Substitutions in a minibinder against Sinorhizobium fredii y4wH

The site on y4wH, an uncharacterized protein from Sinorhizobium fredii, posed a mixed chemical problem. Its strands presented backbone groups that needed hydrogen-bond partners, alongside aromatic and aliphatic side chains interspersed with charged ones. A binder had to cover the nonpolar surface without leaving polar groups buried and unpaired.

Target sequence: MKHIVATLFGILFATAANAAGDSHVLASFPELERALTTGKPVTVTVDLGMCTPATSDTPSTKTRGGVSIDGYRITSDGTLAFADQHFTIDRDGKPVIQFLRYRIRPDGGAEFTMVVFNVPSYERKGTSRVYKCSIGHGLSFFSSQ

Starting sequence of the 86-residue binder: QTLAELAGKYFKVFWFEDFTSEELLDFARKMAKVLREMMEAAKNNPAGRARVEKYIRDFKAELRVMLRYNGFSEEETRKIVKELFG

The predicted pose of the binder on its target:
């Protein structure tokens, strides 16, 4: 009974996890663009410790995160652009909204931008933070088949 | 177990700080306090309540990912989320 129960839970858990599909790494801009334009769900993970601050006001950080790409556009120069909003608290425990912007060029170079606003005043908090990353280095993309 | 495996297609908007487990729990308690205060402030405003309820749902999902990424088990994660949000 104990072995049968453990096996059933293991199998059920694996099948439930696979209901979200297997992750496939999108290692290049063509793979990323093809996944998005054919309607596959795509997730980006962020590791800013692997990126380079692009402005003097941008601090080094090891902040990590992730987002499912809900909407995107391809600009006339072929750049993939998408954005998101993230509600959180600052270090003083005060509510803020983070606006996150991603720009990925056909060569695989990327830019990540964060702007923070106080809530509910919507006053900007600090300057824009800008990081230079690339596909597979600071920004990683995954699809379910 | 990777962030991508935890996120899947149900992944919403997150940021992780580089937290210790204690820092993560302290952050989660502060978030829960702020969200309760915002809910109380919105109690007579149905649109405001709906917005805060969405923030709560989103943070509960985010917190589960953050806890699992920081080494908490699924069972520990469920208990912590329940303690903070019912």
């Amino acid at each position: 009974m104990k072995h049968i129960v453990a096996t059933l839970f293991g199998i059920l858990f694996a099948t439930a996890a696979n209901a979200a599909g297997d992750s496939h790494v999108l290692a290049s801009f063509p793979e990323l663009e093809r996944a998005l334009t054919t309607g596959k769900p795509v997730t980006v993970t962020v590791d800013l410790g692997m990126c380079t601050p692009a402005t003097s006001d941008t601090p080094s950080t090891k902040t990590r995160g992730g987002v499912s790409i809900d909407g995107y556009r391809i600009t006339s120069d072929g750049t993939l652009a998408f954005a998101d909003q993230h509600f959180t608290i600052d270090r003083d425990g005060k509510p803020v909204i983070q606006f996150l912007r991603y720009r990925i060029r056909p060569d695989g170079g990327a830019e990540f931008t964060m702007v923070v606003f106080n809530v509910p005043s919507y006053e900007r908090k600090g300057t824009s933070r800008v990081y230079k990353c690339s596909i597979g280095h600071g920004l990683s993309f995954f699809s379910s088949q | 177990q990777t962030l991508a495996e935890l996120a899947g297609k149900y992944f919403k908007v997150f940021w992780f700080e580089d937290f210790t487990s204690e820092e993560l729990l302290d952050f989660a308690r502060k978030m829960a306090k702020v969200l309760r205060e915002m809910m109380e402030a919105a109690k007579n405003n149905p649109a405001g309540r709906a917005r805060v309820e969405k923030y709560i749902r989103d943070f509960k999902a985010e917190l589960r990912v953050m806890l699992r990424y920081n080494g908490f088990s699924e069972e520990e994660t469920r208990k912590i989320v329940k303690e903070l949000f019912g």

All structures were computed models, and all outcomes were predictions drawn from them, not measurements. Each variant was made from the best design so far, called the reference, and compared with it. Target residues are labeled as such, and all others belong to the binder.

1. Under F11H, the interface was predicted to become stronger. F11, in the loop before strand 1, had only grazed target G66 and S68, whereas histidine rested against target S68. Y55 also gained contact with target I97. A smaller, polar ring may have suited the neighborhood of the serine hydroxyl better than a phenyl ring did. This variant became the reference.

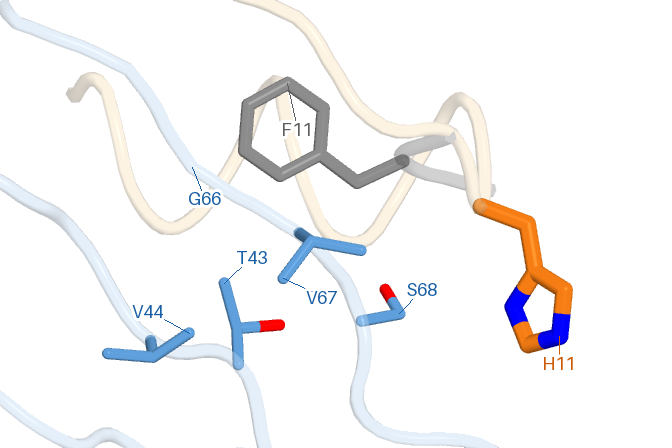
F11H is shown with target T43, V44, G66, V67 and S68, with the old side chain in gray, the new one in orange and target residues in blue. The close-ups each come from a single predicted structure, whose polar contacts are dashed; the description keeps to bonds found in a majority of the models.

2. Predicted affinity after N70Q stood about level with that of the reference. Neither amide made a lasting contact with the target from this position in helix 3, which probably explained the tolerance. Elsewhere, A7 met target G66 and D18 met target K2, while F14 lost its backbone hydrogen bond to target G66. The reference was retained.

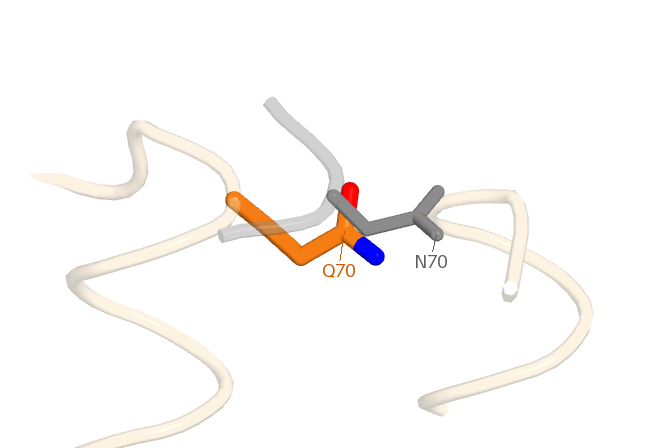
N70Q is shown, with no target residue close enough to draw.

3. Introducing M38Y lowered the binder's predicted affinity. M38, in helix 2, had lain against target F87. Tyrosine kept that contact, reached target P95 and hydrogen-bonded to the backbone of target V119, but Y55 lost target I97. The added contacts did not account for the decline, although a rigid ring may have fitted less easily here than flexible methionine. M38 was kept.

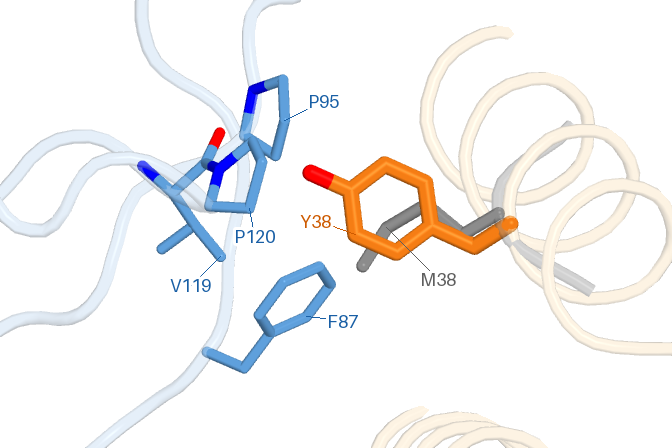
M38Y is shown with target F87, P95, V119 and P120.

4. Under A7I+W15F, the modeled interface became slightly stronger. In helix 1, isoleucine settled against target T43, G66 and V67, which alanine had scarcely reached. In strand 1, phenylalanine gave up the packing of W15 against target V46, R64, G65, H86, L100 and F112, and only brushed target T63 and R64. Better filling at position 7 may have outweighed that loss, but neither substitution was tested alone. Both were carried forward.

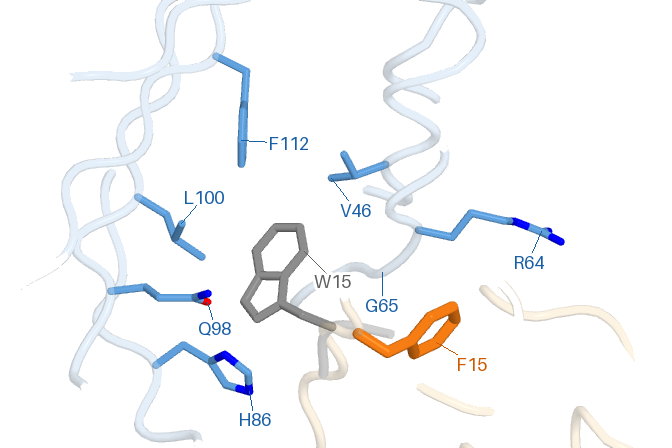
W15F is shown with target V46, R64, G65, H86, Q98, L100 and F112.

5. Computed affinity after K12R+V13L+Y55M stood below that of the reference. R12 formed a salt bridge with target D84 and L13 a backbone hydrogen bond with target G66, where their predecessors had made only glancing contacts. M55 touched target F87, as tyrosine had. However, L35 lost target F87, E62 lost target H86, and Y69 lost its hydrogen bond to target R64. Losses along the helices may have exceeded the gains along the strand, and none of the substitutions was kept.

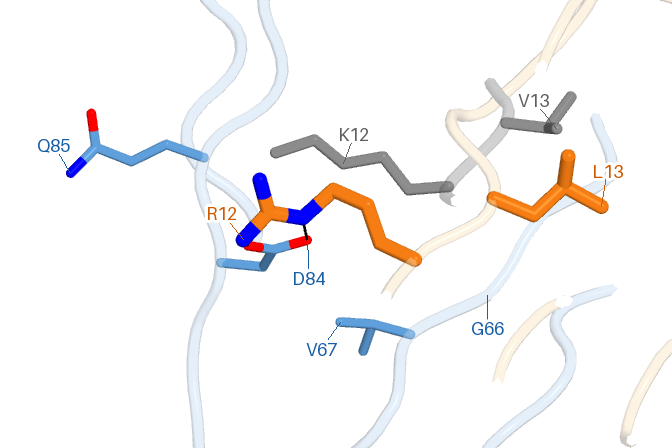
K12R+V13L is shown with target G66, V67, D84 and Q85.

6. Introducing F14I+L35W sharply lowered predicted affinity. In the reference, F14 in strand 1 lay against target G66 and L35 in helix 2 against target F87. The variant could not be placed reliably on the target, so its contacts offered no explanation. Removal of the strand's aromatic ring and crowding by tryptophan were both plausible causes. The pair was discarded.

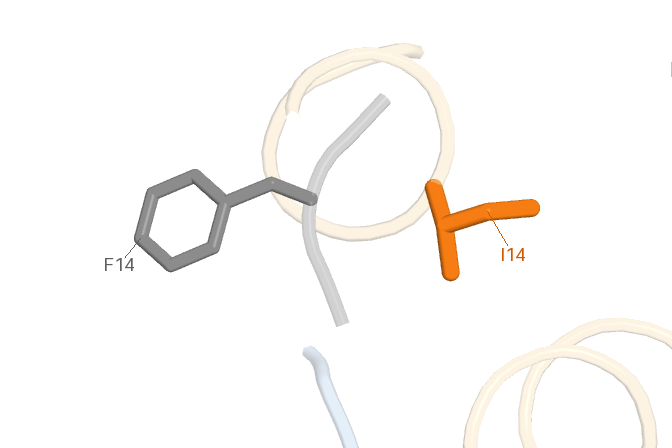
F14I is shown with the old binder superimposed on the new pose and no target residue within drawing range.

7. Under H11G+N70Q, the interface was predicted to become slightly stronger. H11 by now touched target S68 only lightly, as did the glycine that replaced it, and position 70 still had no steady partner. The contacts therefore did not explain the gain. Because N70Q alone had been neutral in an earlier background, glycine was the likelier contributor, perhaps by allowing the loop a more relaxed backbone conformation. Both substitutions entered the reference.

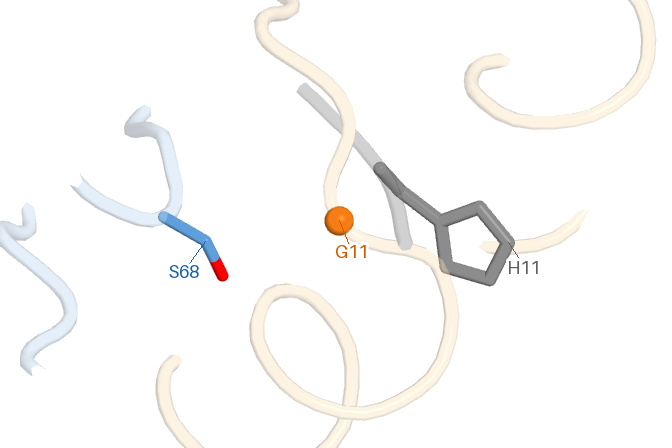
H11G is shown with target S68, with the old binder superimposed on the new pose.

8. Predicted affinity after I7A+F15E fell below that of the reference. Alanine kept contact with target G66 but gave up target T43 and V67. Glutamate engaged more than the loosely placed F15 had, contacting target T63, pairing with the backbone of target R64 and hydrogen-bonding to target Q98. The decline could have reflected lost isoleucine packing, the cost of partly burying a carboxylate, or both. The reference was unchanged.

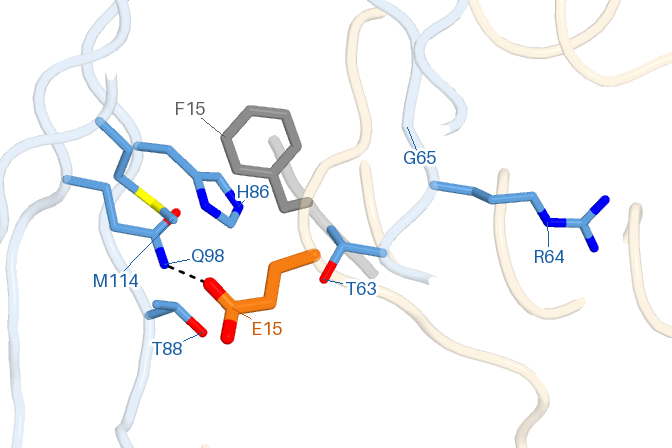
F15E is shown with target T63, R64, G65, H86, T88, Q98 and M114.

9. Introducing Y69V lowered computed affinity. Y69, in helix 3, had hydrogen-bonded to target R64, which the short, nonpolar valine hardly reached. V34 also lost target P95. New contacts from F15, F16 and E17 to target R64, T88 and R91, respectively, did not compensate. This single substitution suggested that the length and hydroxyl group of tyrosine were useful here, and Y69 was retained.

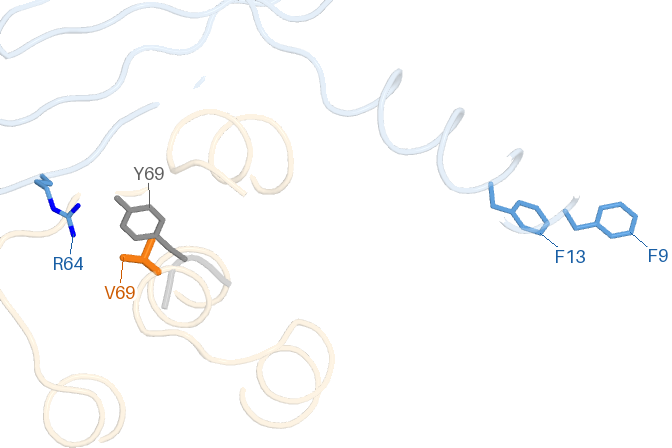
Y69V is shown with target F9, F13 and R64.

10. Under E74D, the modeled interface became neither appreciably stronger nor weaker. Neither acid engaged the target consistently from helix 4. Elsewhere, E17 gained a salt bridge with target R91 and Y69 leaned on target R64, while E62 lost its packing against target H86. Shortening a side chain outside the interface while preserving its charge presumably mattered little. The substitution was not adopted.

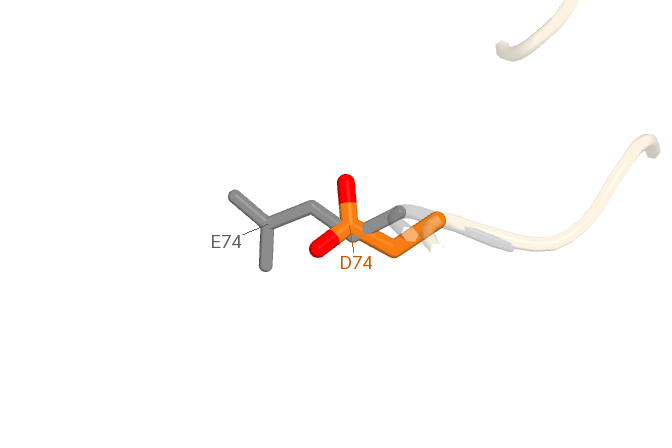
E74D is shown, with no target residue near enough to include.

11. Predicted affinity after G8A+F27W+M31I stood above that of the reference. A8, like glycine, only skimmed target T43 and S68. In helix 2, W27 gave up the contact of F27 with target I89 and merely grazed target T88, while I31 preserved the packing of methionine against target F87, T88 and I89. The binder shifted, gaining a backbone hydrogen bond between G11 and target S68 and a hydrogen bond between R51 and target Y122. The benefit may thus have come from repositioning, or from alanine stabilizing helix 1, but it could not be assigned to one substitution. All three were carried forward.

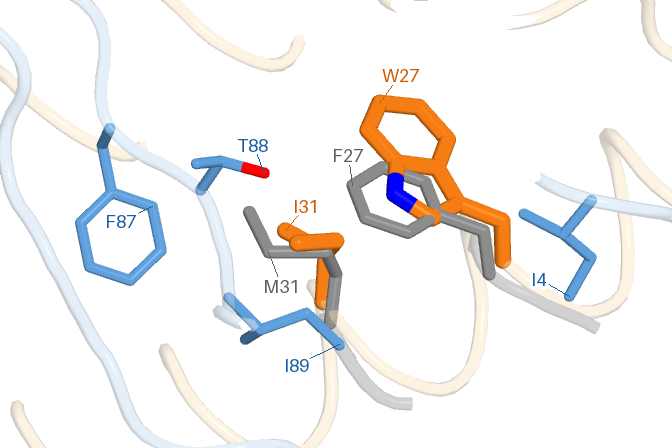
F27W+M31I is shown with target I4, F87, T88 and I89.

12. Introducing F14Q+Y55M greatly lowered predicted affinity. In the reference, F14 now sat against target T63, H86, L100 and F112, a surface that W15 had covered in the starting design. Glutamine kept target T63 and H86 and hydrogen-bonded to target Q98, but lost the nonpolar target L100 and F112. M55 retained target F87 but lacked the contact of tyrosine with target I97 and its hydrogen bond to target Y122. The binder also moved, separating R51 from target Y122. Loss of either aromatic ring could have contributed, and both were kept.

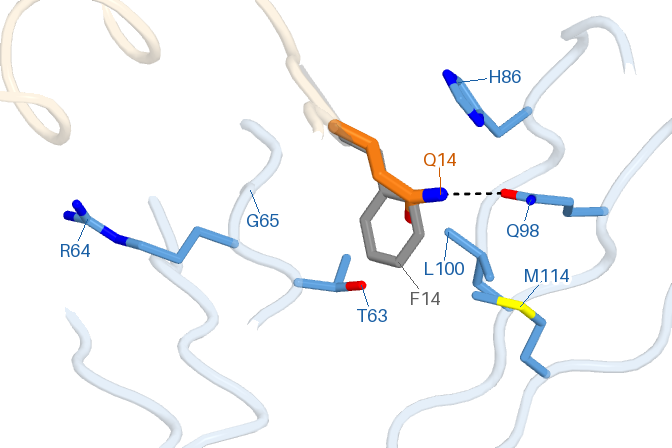
F14Q is shown with target T63, R64, G65, H86, Q98, L100 and M114.

13. Under I7L+F15A, the interface was predicted to become far weaker. I7 had fitted against target T43, G66 and V67 and made a backbone hydrogen bond to target S68. F15 had lain along target R64 and paired with its backbone. No dependable binding arrangement emerged for the variant, so any cause was conjecture: altered branching at position 7 may have spoiled the fit, or alanine may have supported the strand poorly. Neither substitution was retained.

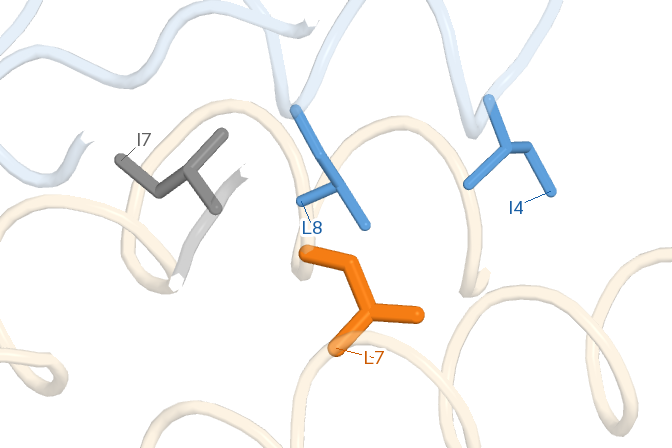
I7L is shown with target I4 and L8, with the old binder overlaid on the new pose.

14. Computed affinity after D58Y stood below that of the reference. D58, in helix 3, had only marginal contact with target Q85, and tyrosine found no stable partner. The binder shifted, losing the hydrogen bonds from I7 and G11 to target S68 and from R51 to target Y122, while gaining contacts such as that of L3 with target T45. Aspartate may have helped indirectly to set the binder's orientation. The reference was retained.

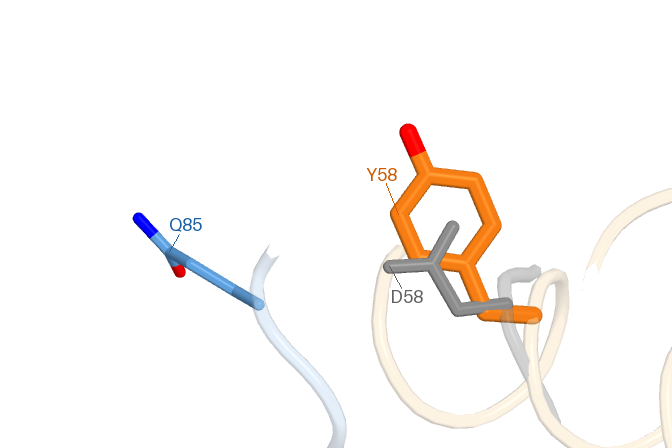
D58Y is shown with target Q85.

15. Introducing D58S lowered predicted affinity. Serine lost the faint contact with target Q85, and the binder again shifted, bringing L3 against target T45 and K30 against target I89. These contacts did not explain the decline. Since a large and a small neutral replacement both fared worse, loss of the negative charge was a more plausible common cause than size. D58 was kept.

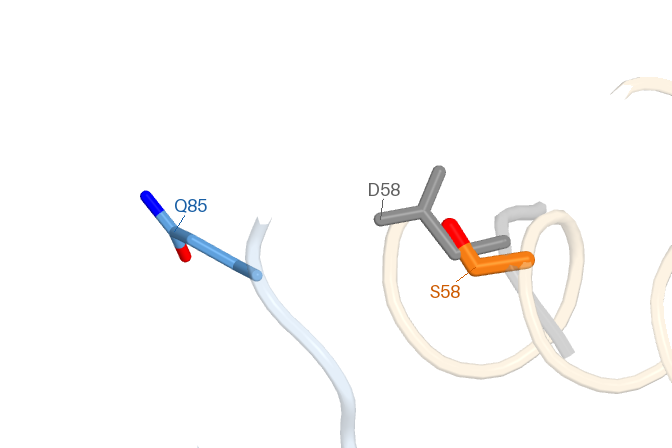
D58S is shown with target Q85.

16. Under K12T+Q70I, the modeled interface became far weaker. K12 had rested on target V67, formed a salt bridge with target D84 and hydrogen-bonded to the backbone of target Q85, whereas Q70 had no persistent target contact. The variant's placement was too uncertain to assign contacts. Threonine lacked the reach and charge of lysine, making K12T the likelier cause, although an effect of Q70I could not be excluded. The pair was discarded.

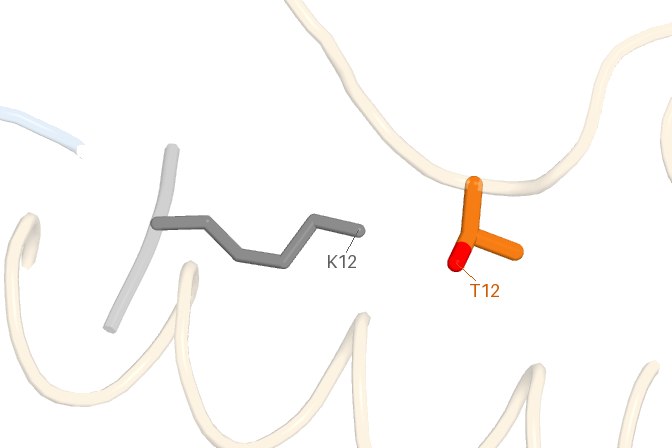
K12T is shown with the old binder overlaid on the new pose and no target residue close enough to draw.

Variant 11 was the best design overall. It differed from the start by A7I+G8A+F11G+W15F+F27W+M31I+N70Q, was predicted to bind far better, and had a confidently modeled interface.

Final sequence: QTLAELIAKYGKVFFFEDFTSEELLDWARKIAKVLREMMEAAKNNPAGRARVEKYIRDFKAELRVMLRYQGFSEEETRKIVKELFG

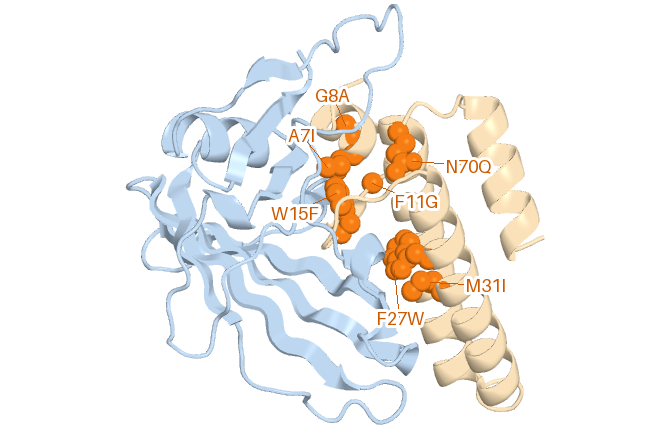
The final complex is shown with the target in pale blue, the binder in pale orange and the side chains that differ from the start as orange spheres.

The predictions favored a binder that paired its backbone with the target's, through G11, V13 and F15 opposite target S68, G66 and R64. Around this pairing, they favored a β-branched nonpolar side chain at position 7 against target T43 and V67, lysine at position 12 beside target D84, and aromatic rings at positions 14 and 15, with F14 reaching target L100 and F112. These side-chain preferences were inferred from combined substitutions.

Across the helices, the favored design covered target F87, I89, P95 and I97 with the nonpolar I31, V34, L35 and M38 and the ring of Y55. Hydrogen bonds complemented this packing, from R51 and Y55 to target Y122 and from E62 to target H86. Single substitutions supported keeping methionine at position 38, aspartate at 58 and tyrosine at 69, although the last two were not among the final interface contacts. Positions 70 and 74 tolerated conservative changes.

The predictions disfavored a bulky aromatic at position 38 and possibly 35, neutral replacements at 58, valine at 69, and combinations that removed K12 or the rings at 14, 15 or 55. New polar contacts did not raise predicted affinity when they came at the expense of established nonpolar packing.